# Computational optimization of a minibinder against a Petrotogaceae immunity protein

The target was an immunity protein, Immunity protein 26 of a polymorphic toxin system from Petrotogaceae; such proteins protect cells from toxins of their own kind. The sequence used may be a single domain of it. All structures and outcomes reported here were computed, with binding effects judged in silico from a model's scoring of the interface, and nothing was measured.

Target sequence: MLGYFSIYKSDDELYSGGLLILNENGIPVSFKYTEPIKPSKIQKIIYGSNLKNYLAFQILSNDELYSPHDVDLILTDDSDLINYIDIGKIIMYIIEVSSDKGFEVKEKEGIIPINQNTSLRFYSSKLLDSLTLKKLKSYIEIFDIFEPFTRLKEALVYICTSKEK

The site combined three surfaces. A strand (V29 to T34) offered an exposed backbone, with K32 and the aromatic F31 and Y33. The following loop (E35 to S40) led to helical residues Q43, Y47, L51, Y54 and L55, a largely greasy patch. A later helix contributed R151, E154, A155, Y158 and I159.

Starting binder, 81 residues: MKEKELEKAMEKAFDKLLKKAKEEGTVRNIIEINFGEDGISIEEIIVDNTEAFKKFVSKRNLKKSKKEFFKEIREIIKALQ

This is the structural model for those sequences.
Amino acid sequence: MLGYFSIYKSDDELYSGGLLILNENGIPVSFKYTEPIKPSKIQKIIYGSNLKNYLAFQILSNDELYSPHDVDLILTDDSDLINYIDIGKIIMYIIEVSSDKGFEVKEKEGIIPINQNTSLRFYSSKLLDSLTLKKLKSYIEIFDIFEPFTRLKEALVYICTSKEK
Amino acid sequence: MKEKELEKAMEKAFDKLLKKAKEEGTVRNIIEINFGEDGISIEEIIVDNTEAFKKFVSKRNLKKSKKEFFKEIREIIKALQ
């Protein structure tokens, strides 16, 4: 199954991380999220600019987050997470780019065509095997691989702002 | 109907959260929403054994009312579906 992970920071410095799990047809099967977390002043000083990444690592390293689903690939819209997080799963930053170039993969990054003028550029936390690349290509053909981030962010924004009343 | 089943699931999840808050004083939980063929289920995942995560959340009490919890779950489902 395919995971989508984002962590959102509100203007009041509340954080929530969420994992949206989709089946191979892009249909939601599970959503897991933290209640809003407000770091202390001391925690903000200790972790500095890495605070978000450290919190994301603490969330994603919890094995209970994935159960009972077999999540083999986690997509993120945050490029920092792939460099900071070392868990037993592939975390991949994806971005839509204008490109008429063909398929290219080099080590932990690459380009996969979506259509004539648009491609997916990815950066991976780990070396990719041929099976993972084949699954990624399949997802791109079946649904809009970027659209789930929109819904995930909408949910996390609500989670972090609904408590400010 | 689906709405009655959703409310039952939300009430069960809230009761578990409240019980944990009474037993431990401060609870930080991960909420899980599952989208099944026959309906939605809501469960609690407890993150008790991660000392670093505990440091972020250990000073907070459950402050959410049942009404606020139900509204939150409904809005999340609306956003994701």
């Amino acid at each position: 199954m395919l995971g989508y992970f984002s962590i959102y920071k509100s203007d009041d410095e509340l954080y929530s991380g969420g994992l949206l799990i989709l089946n191979e047809n892009g249909i939601p099967v599970s959503f897991k999220y933290t209640e809003p977390i407000k770091p202390s002043k001391i925690q903000k000083i200790i972790y500095g600019s890495n605070l978000k990444n450290y919190l994301a690592f603490q969330i994603l390293s919890n094995d209970e987050l994935y159960s009972p689903h077999d999540v083999d690939l986690i997509l993120t819209d945050d490029s920092d997470l792939i460099n900071y997080i070392d868990i037993g799963k592939i975390i991949m930053y994806i971005i839509e780019v204008s490109s008429d170039k063909g398929f290219e993969v080099k080590e932990k990054e690459g380009i996969i065509p979506i259509n004539q003028n648009t491609s997916l550029r990815f950066y991976s936390s780990k070396l990719l095997d041929s099976l993972t690349l084949k699954k990624l290509k399949s997802y791109i053909e079946i649904f809009d691989i970027f659209e789930p981030f929109t819904r995930l962010k909408e949910a996390l924004v609500y989670i972090c702002t609904s408590k400010e009343k | 109907m689906k709405e009655k089943e959703l409310e039952k699931a939300m009430e069960k999840a809230f009761d578990k959260l409240l019980k944990k808050a009474k037993e431990e004083g401060t609870v930080r939980n991960i909420i899980e929403i599952n989208f099944g063929e026959d309906g939605i289920s809501i469960e609690e995942i407890i993150v008790d054994n991660t000392e670093a995560f505990k440091k972020f959340v250990s000073k907070r009490n459950l402050k959410k009312s049942k009404k606020e919890f139900f509204k939150e779950i409904r809005e999340i489902i609306k956003a994701l579906q």

In the starting model, the binder's first strand paired with the target strand: binder I31, I33 and F35 made backbone hydrogen bonds with target Y33, F31 and V29. Binder E32 formed a salt bridge with target K32. On the binder's second helix, F56 filled the greasy patch, while I76 and L80 on its third helix covered target F31 and neighboring helical residues. This design was the first template.

## 1. F to Y at position 56, R to H at position 60

This candidate was predicted to bind worse than the template, which was retained. In the template, F56 on the binder's second helix packed against target I37, P39, Q43, Y47, L51, Y54 and L55, and R60 in the next loop hydrogen-bonded to the backbone of target P36. Y56 kept only I37 and K38, with hydrogen bonds to their backbones, and H60 made little contact with P36. The added hydroxyl probably suited the greasy patch poorly, though the loss at position 60 may also have contributed.

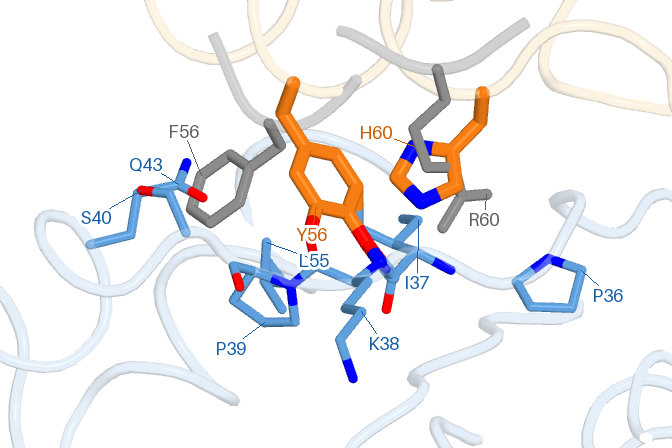
Close-up of F to Y at position 56 and R to H at position 60, with the old side chains gray, the new ones orange and target residues including I37, Q43 and L55 blue. Throughout, dashed lines are the polar contacts of just the one model drawn; the description keeps to bonds found in a majority of the models.

## 2. F to M at position 56, R to D at position 60, L to P at position 80

Predicted affinity decreased sharply, and the template stood. The model could not place this candidate reliably on the target, so its new contacts are unknown. At risk were the F56 packing, the R60 hydrogen bond and the contacts of L80, a third-helix residue that packed on target L20, F31, R151 and A155. Proline commonly disrupts helices, which may have hurt at position 80, but the three changes cannot be separated.

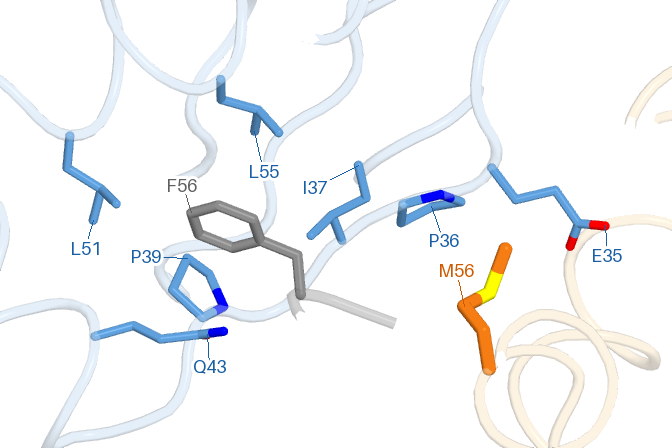
Close-up of F to M at position 56, laid onto the earlier design's pose, near target I37, P39, Q43, L51 and L55.

## 3. F to H at position 56, I to G at position 73

The pair was predicted to be severely damaging and was not carried forward. Position 56 again faced target I37, Y47, L51, Y54 and L55, whereas I73, on the third helix, only brushed target Y33. No dependable bound pose was obtained. Histidine is more polar than phenylalanine, a likely handicap in this patch, although glycine can also loosen a helix and may share the blame.

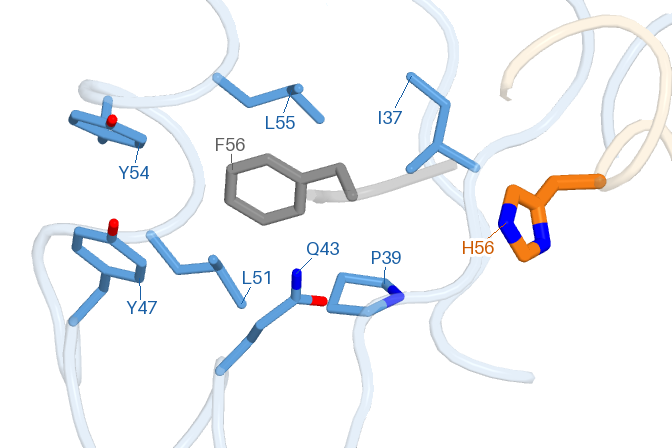
Close-up of F to H at position 56, laid onto the earlier design's pose, near target I37, Y47, L51, Y54 and L55.

## 4. N to A at position 29, I to F at position 46, K to E at position 59

This candidate outperformed the template in silico and replaced it. Position 29, at the start of the binder's first strand, lay at the fringe of target Y33, T34 and E35 before and after the change. Neither position 46, on the second strand, nor position 59, in a loop, touched the target steadily in either model. One contact was even lost, between binder I45 and target K32. The contacts therefore do not explain the gain.

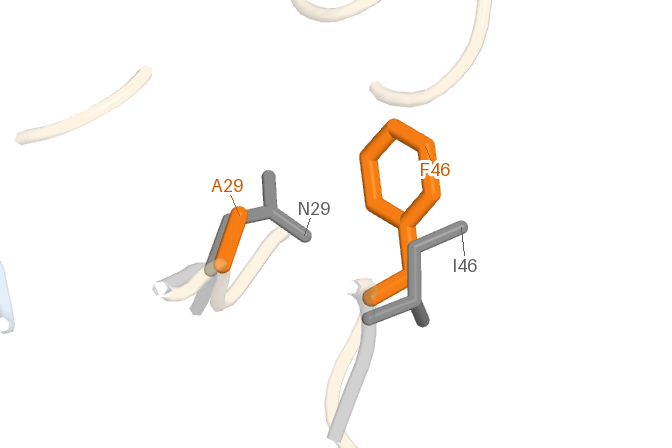
Close-up of N to A at position 29 and I to F at position 46, with no target residue close enough to be drawn.

## 5. I to D at position 31, F to I at position 56, N to R at position 61

Against the new template, this combination was predicted to bind far worse, and it was dropped. I31 had paired with target Y33 through the backbone and packed on its side chain; F56 still filled the greasy patch; N61, in a loop, rested on target E35. The candidate had no trustworthy pose. A charged aspartate in place of a greasy isoleucine beside Y33 was probably costly, but the loss of the ring at position 56 was tested at the same time.

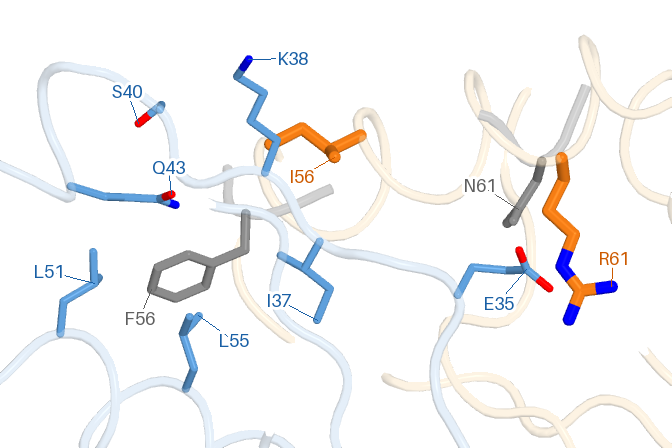
Close-up of F to I at position 56 and N to R at position 61, laid onto the earlier design's pose, near target E35, I37, Q43, L51 and L55.

## 6. I to E at position 33, K to L at position 55, E to K at position 75

The three changes together were predicted to be strongly damaging, leaving the template in place. I33, in the middle of the first strand, shared backbone hydrogen bonds with target F31. K55 on the second helix used its backbone to hydrogen-bond to target Q43, and E75 on the third helix packed on target Y158. None of these contacts could be confirmed in the candidate, whose placement was uncertain. Introducing a charge at position 33, close to F31, is one plausible cause among three.

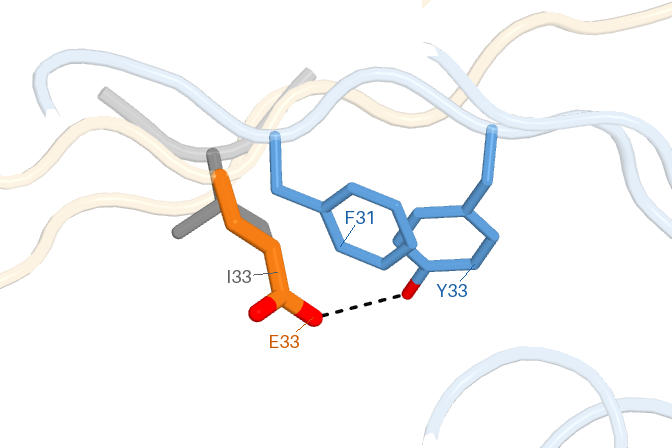
Close-up of I to E at position 33, near target F31 and Y33.

## 7. L to P at position 62, I to V at position 73, I to V at position 76

Overall these changes were predicted to be tolerated, with no clear difference in affinity, and the template was kept. Position 62, in a loop, had no steady target contact in either model, and position 73 stayed at the edge of target Y33. On the third helix, I76 had packed on target F31, Y33 and I159; V76 held F31 and I159 and exchanged Y33 for A155. Valine is only slightly smaller and equally greasy, which fits the neutral result.

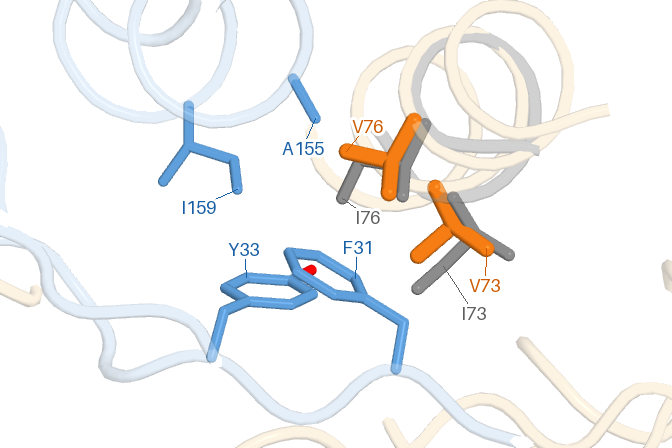
Close-up of I to V at positions 73 and 76, near target F31, Y33, A155 and I159.

## 8. I to G at position 31, E to D at position 32, I to T at position 76

A large loss of predicted affinity followed, and the candidate was discarded. Before the changes, I31 packed on target Y33, E32 formed its salt bridge with target K32, and I76 covered F31, Y33 and I159. The model offered no reliable view of what replaced them. Glycine removed the whole side chain at position 31, and threonine put a polar group at position 76; either may have weakened the greasy contacts.

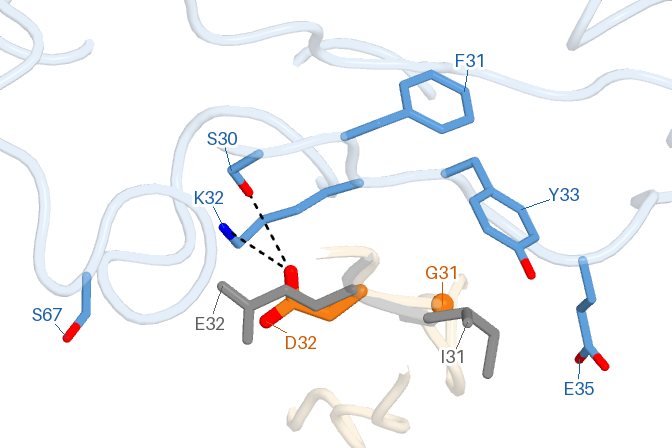
Close-up of I to G at position 31 and E to D at position 32, near target F31, K32, Y33 and E35.

## 9. E to H at position 32, S to E at position 58, K to M at position 71

In silico, this candidate performed about as well as the template, so it was not adopted. H32 gave up the salt bridge with target K32 but still packed on it and hydrogen-bonded to target S30. E58, in the loop after the second helix, lost the bond that S58 had made to the backbone of P36. M71 on the third helix, like K71, barely reached target Y158. The new S30 bond may have offset some of what was lost.

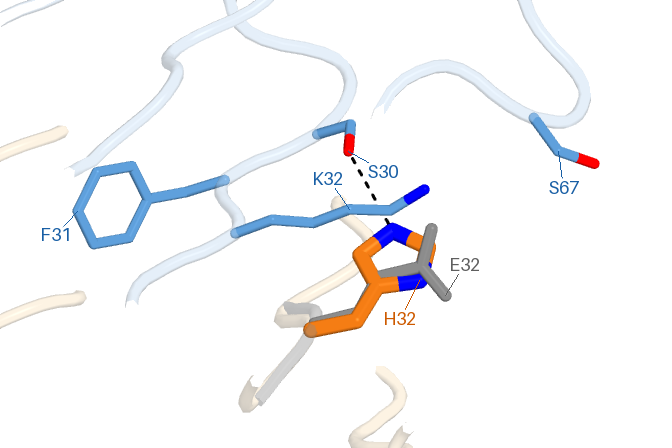
Close-up of E to H at position 32, near target S30, F31, K32 and S67.

## 10. L to M at position 17, L to Y at position 18, I to V at position 76

Predicted affinity increased, and this candidate became the template. Positions 17 and 18, on the binder's first helix, had no steady contact with the target before or after. V76 retained the packing of I76 on target F31 and I159 but lost Y33. Since the same valine had made no clear difference in other company, it cannot be credited here, and the contacts leave the improvement unexplained.

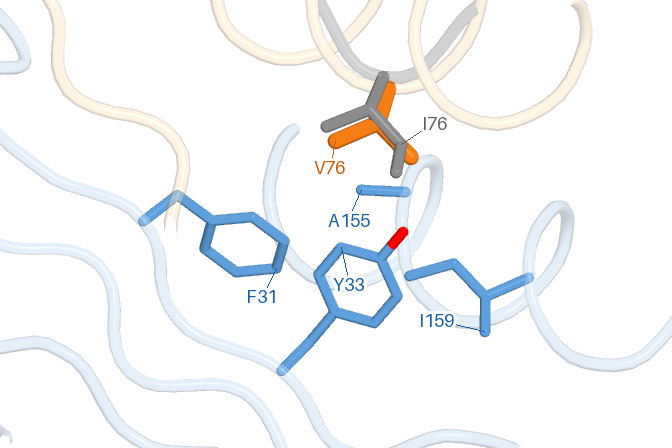
Close-up of I to V at position 76, near target F31, Y33, A155 and I159.

## 11. E to R at position 32, A to S at position 52, F to Y at position 53

These changes were predicted to be disadvantageous, and the template remained. R32 replaced a salt bridge with a like charge close to target K32, although it gained a hydrogen bond to the backbone of target S67. On the second helix, S52 stayed peripheral, while Y53 exchanged the F53 contacts with target T34 and I37 for packing on Q58. Charge repulsion at position 32 is a reasonable suspect, but the shift at position 53 may also matter.

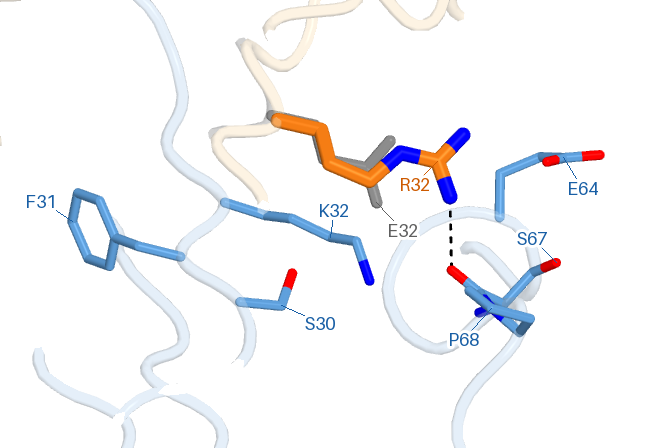
Close-up of E to R at position 32, near target K32, E64, S67 and P68.

## 12. A to V at position 13, V to I at position 47

The candidate was predicted to bind better than the template and took its place. V13, on the first helix, did not touch the target, and I47, in a loop, only grazed target N62, just as V47 had. Elsewhere, binder M17 and I31 now packed on target E35, and F53 on I59. These accompanying shifts may have helped, but how the two changes produced them is not evident.

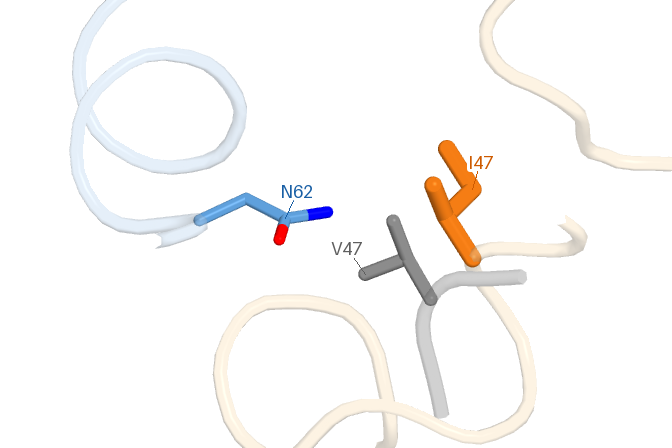
Close-up of V to I at position 47, near target N62.

## 13. N to Y at position 34, V to Y at position 76

Tyrosine at both positions was predicted to be highly damaging, and neither change was kept. N34, on the first strand, had hydrogen-bonded to target S30, and V76 had packed on target F31, A155 and I159. The candidate could not be positioned with confidence. Tyrosine is much bulkier than either original residue and may not have fitted, though the pairing hides which position mattered more.

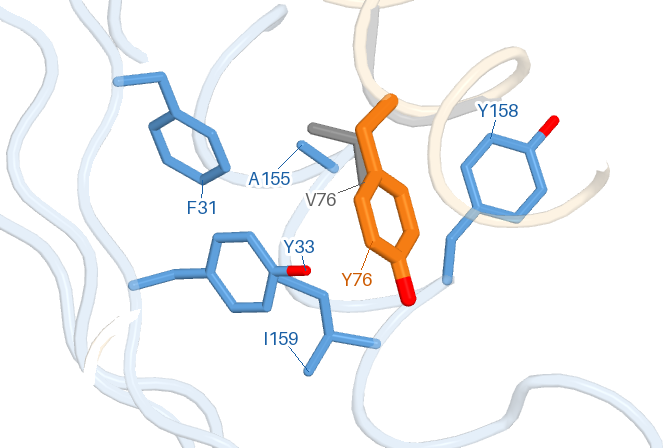
Close-up of V to Y at position 76, near target F31, Y33, A155, Y158 and I159.

## 14. E to P at position 44, L to P at position 62, F to H at position 70

Here the predictions favored the candidate, which became the template. P44 on the second strand and H70 on the third helix had no steady target contact, nor had the residues they replaced. In its loop, P62 packed on target L14, where L62 had only skirted E35. Binder F56 also regained contact with target P39 and Y47 and formed a backbone hydrogen bond with S40. This stronger anchoring may underlie the gain, but no single change can claim it.

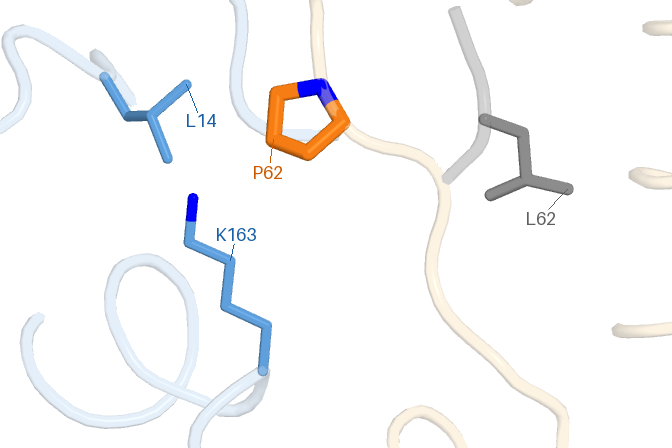
Close-up of L to P at position 62, with the old binder laid onto the new pose, near target L14 and K163.

## 15. P to F at position 62, F to M at position 69

Again the candidate outperformed the template in silico and was carried forward. F62 left target L14 and packed on E35 instead. M69, on the third helix, lost the marginal contact F69 had with target Y33 and E35. Around them, the backbone of binder I33 gained a hydrogen bond to S30, and N61 packed on I37, while K64 lost a bond to the backbone of I159. The larger side chain at position 62 may have helped, but its effect was not isolated.

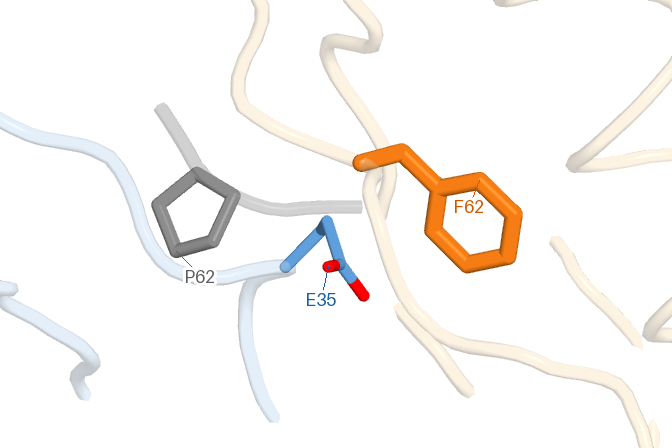
Close-up of P to F at position 62, with the old binder laid onto the new pose, near target E35.

## 16. N to H at position 61, F to W at position 62, K to A at position 64

This loop combination was predicted to bind far worse, and the template was left unchanged. N61 had hydrogen-bonded to the backbone of target P36 and packed on I37, F62 had packed on E35, and K64 had formed a salt bridge with E35. H61 and W62 held no steady contact, and A64 merely approached target K163. Alanine cannot supply the lost positive charge, a probable part of the cost, but all three positions lost their contacts together.

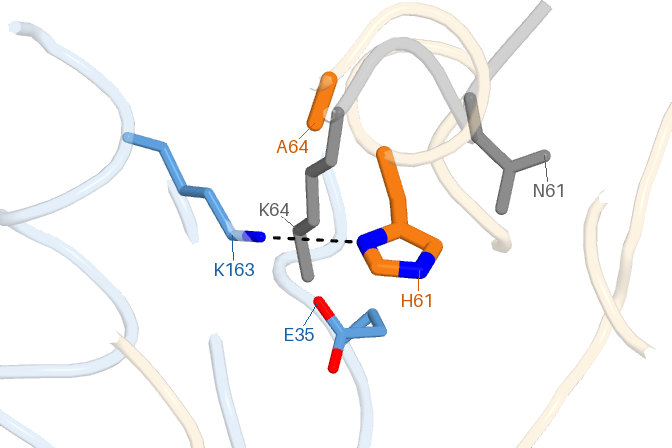
Close-up of N to H at position 61 and K to A at position 64, with the old binder laid onto the new pose, near target E35 and K163.

## Final design and what the target favored

The best design overall was the template that emerged from candidate 15, predicted to bind far better than the starting binder.

Final binder sequence: MKEKELEKAMEKVFDKMYKKAKEEGTVRAIIEINFGEDGISIEPIFIDNTEAFKKFVSERNFKKSKKEMHKEIREVIKALQ

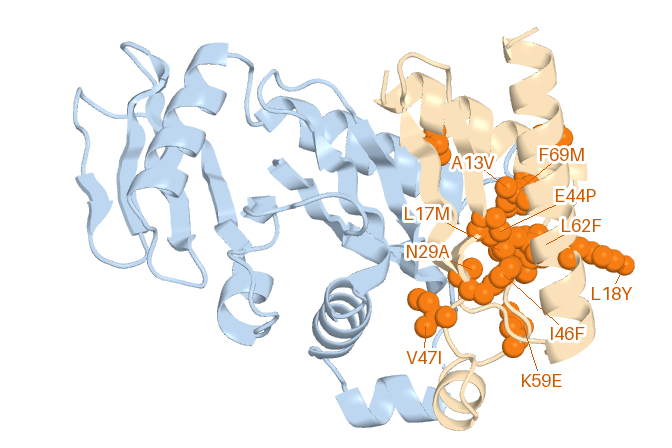
The whole final complex, with the target pale blue, the binder pale orange and the side chains that differ from the start shown as orange spheres.

The predictions favored a large, greasy aromatic at binder position 56, against target I37, Y47, L51, Y54 and L55. Tyrosine, methionine, histidine and isoleucine all accompanied losses there, although never as lone changes. On the pairing strand, the predictions favored keeping isoleucine at positions 31 and 33; candidates with aspartate or glycine at 31, or glutamate at 33, fared far worse, again in combinations.

At position 32, facing target K32, an acidic glutamate suited the site. Histidine appeared tolerable, whereas arginine, a like charge, came with a loss. At position 76, a medium-sized greasy residue was favored: isoleucine and valine both served, while threonine and tyrosine appeared only in failing combinations. L80 was best left in place, with proline avoided in that helix.

In the loop, the final model relied on N61 at the backbone of P36, F62 against E35 and K64 paired with the charge of E35. Removing all three features together was costly, but their separate worth is unknown. Finally, several predicted gains came with changes that hardly touched the target, so positions away from the interface also deserve testing, even when contacts cannot explain their effect.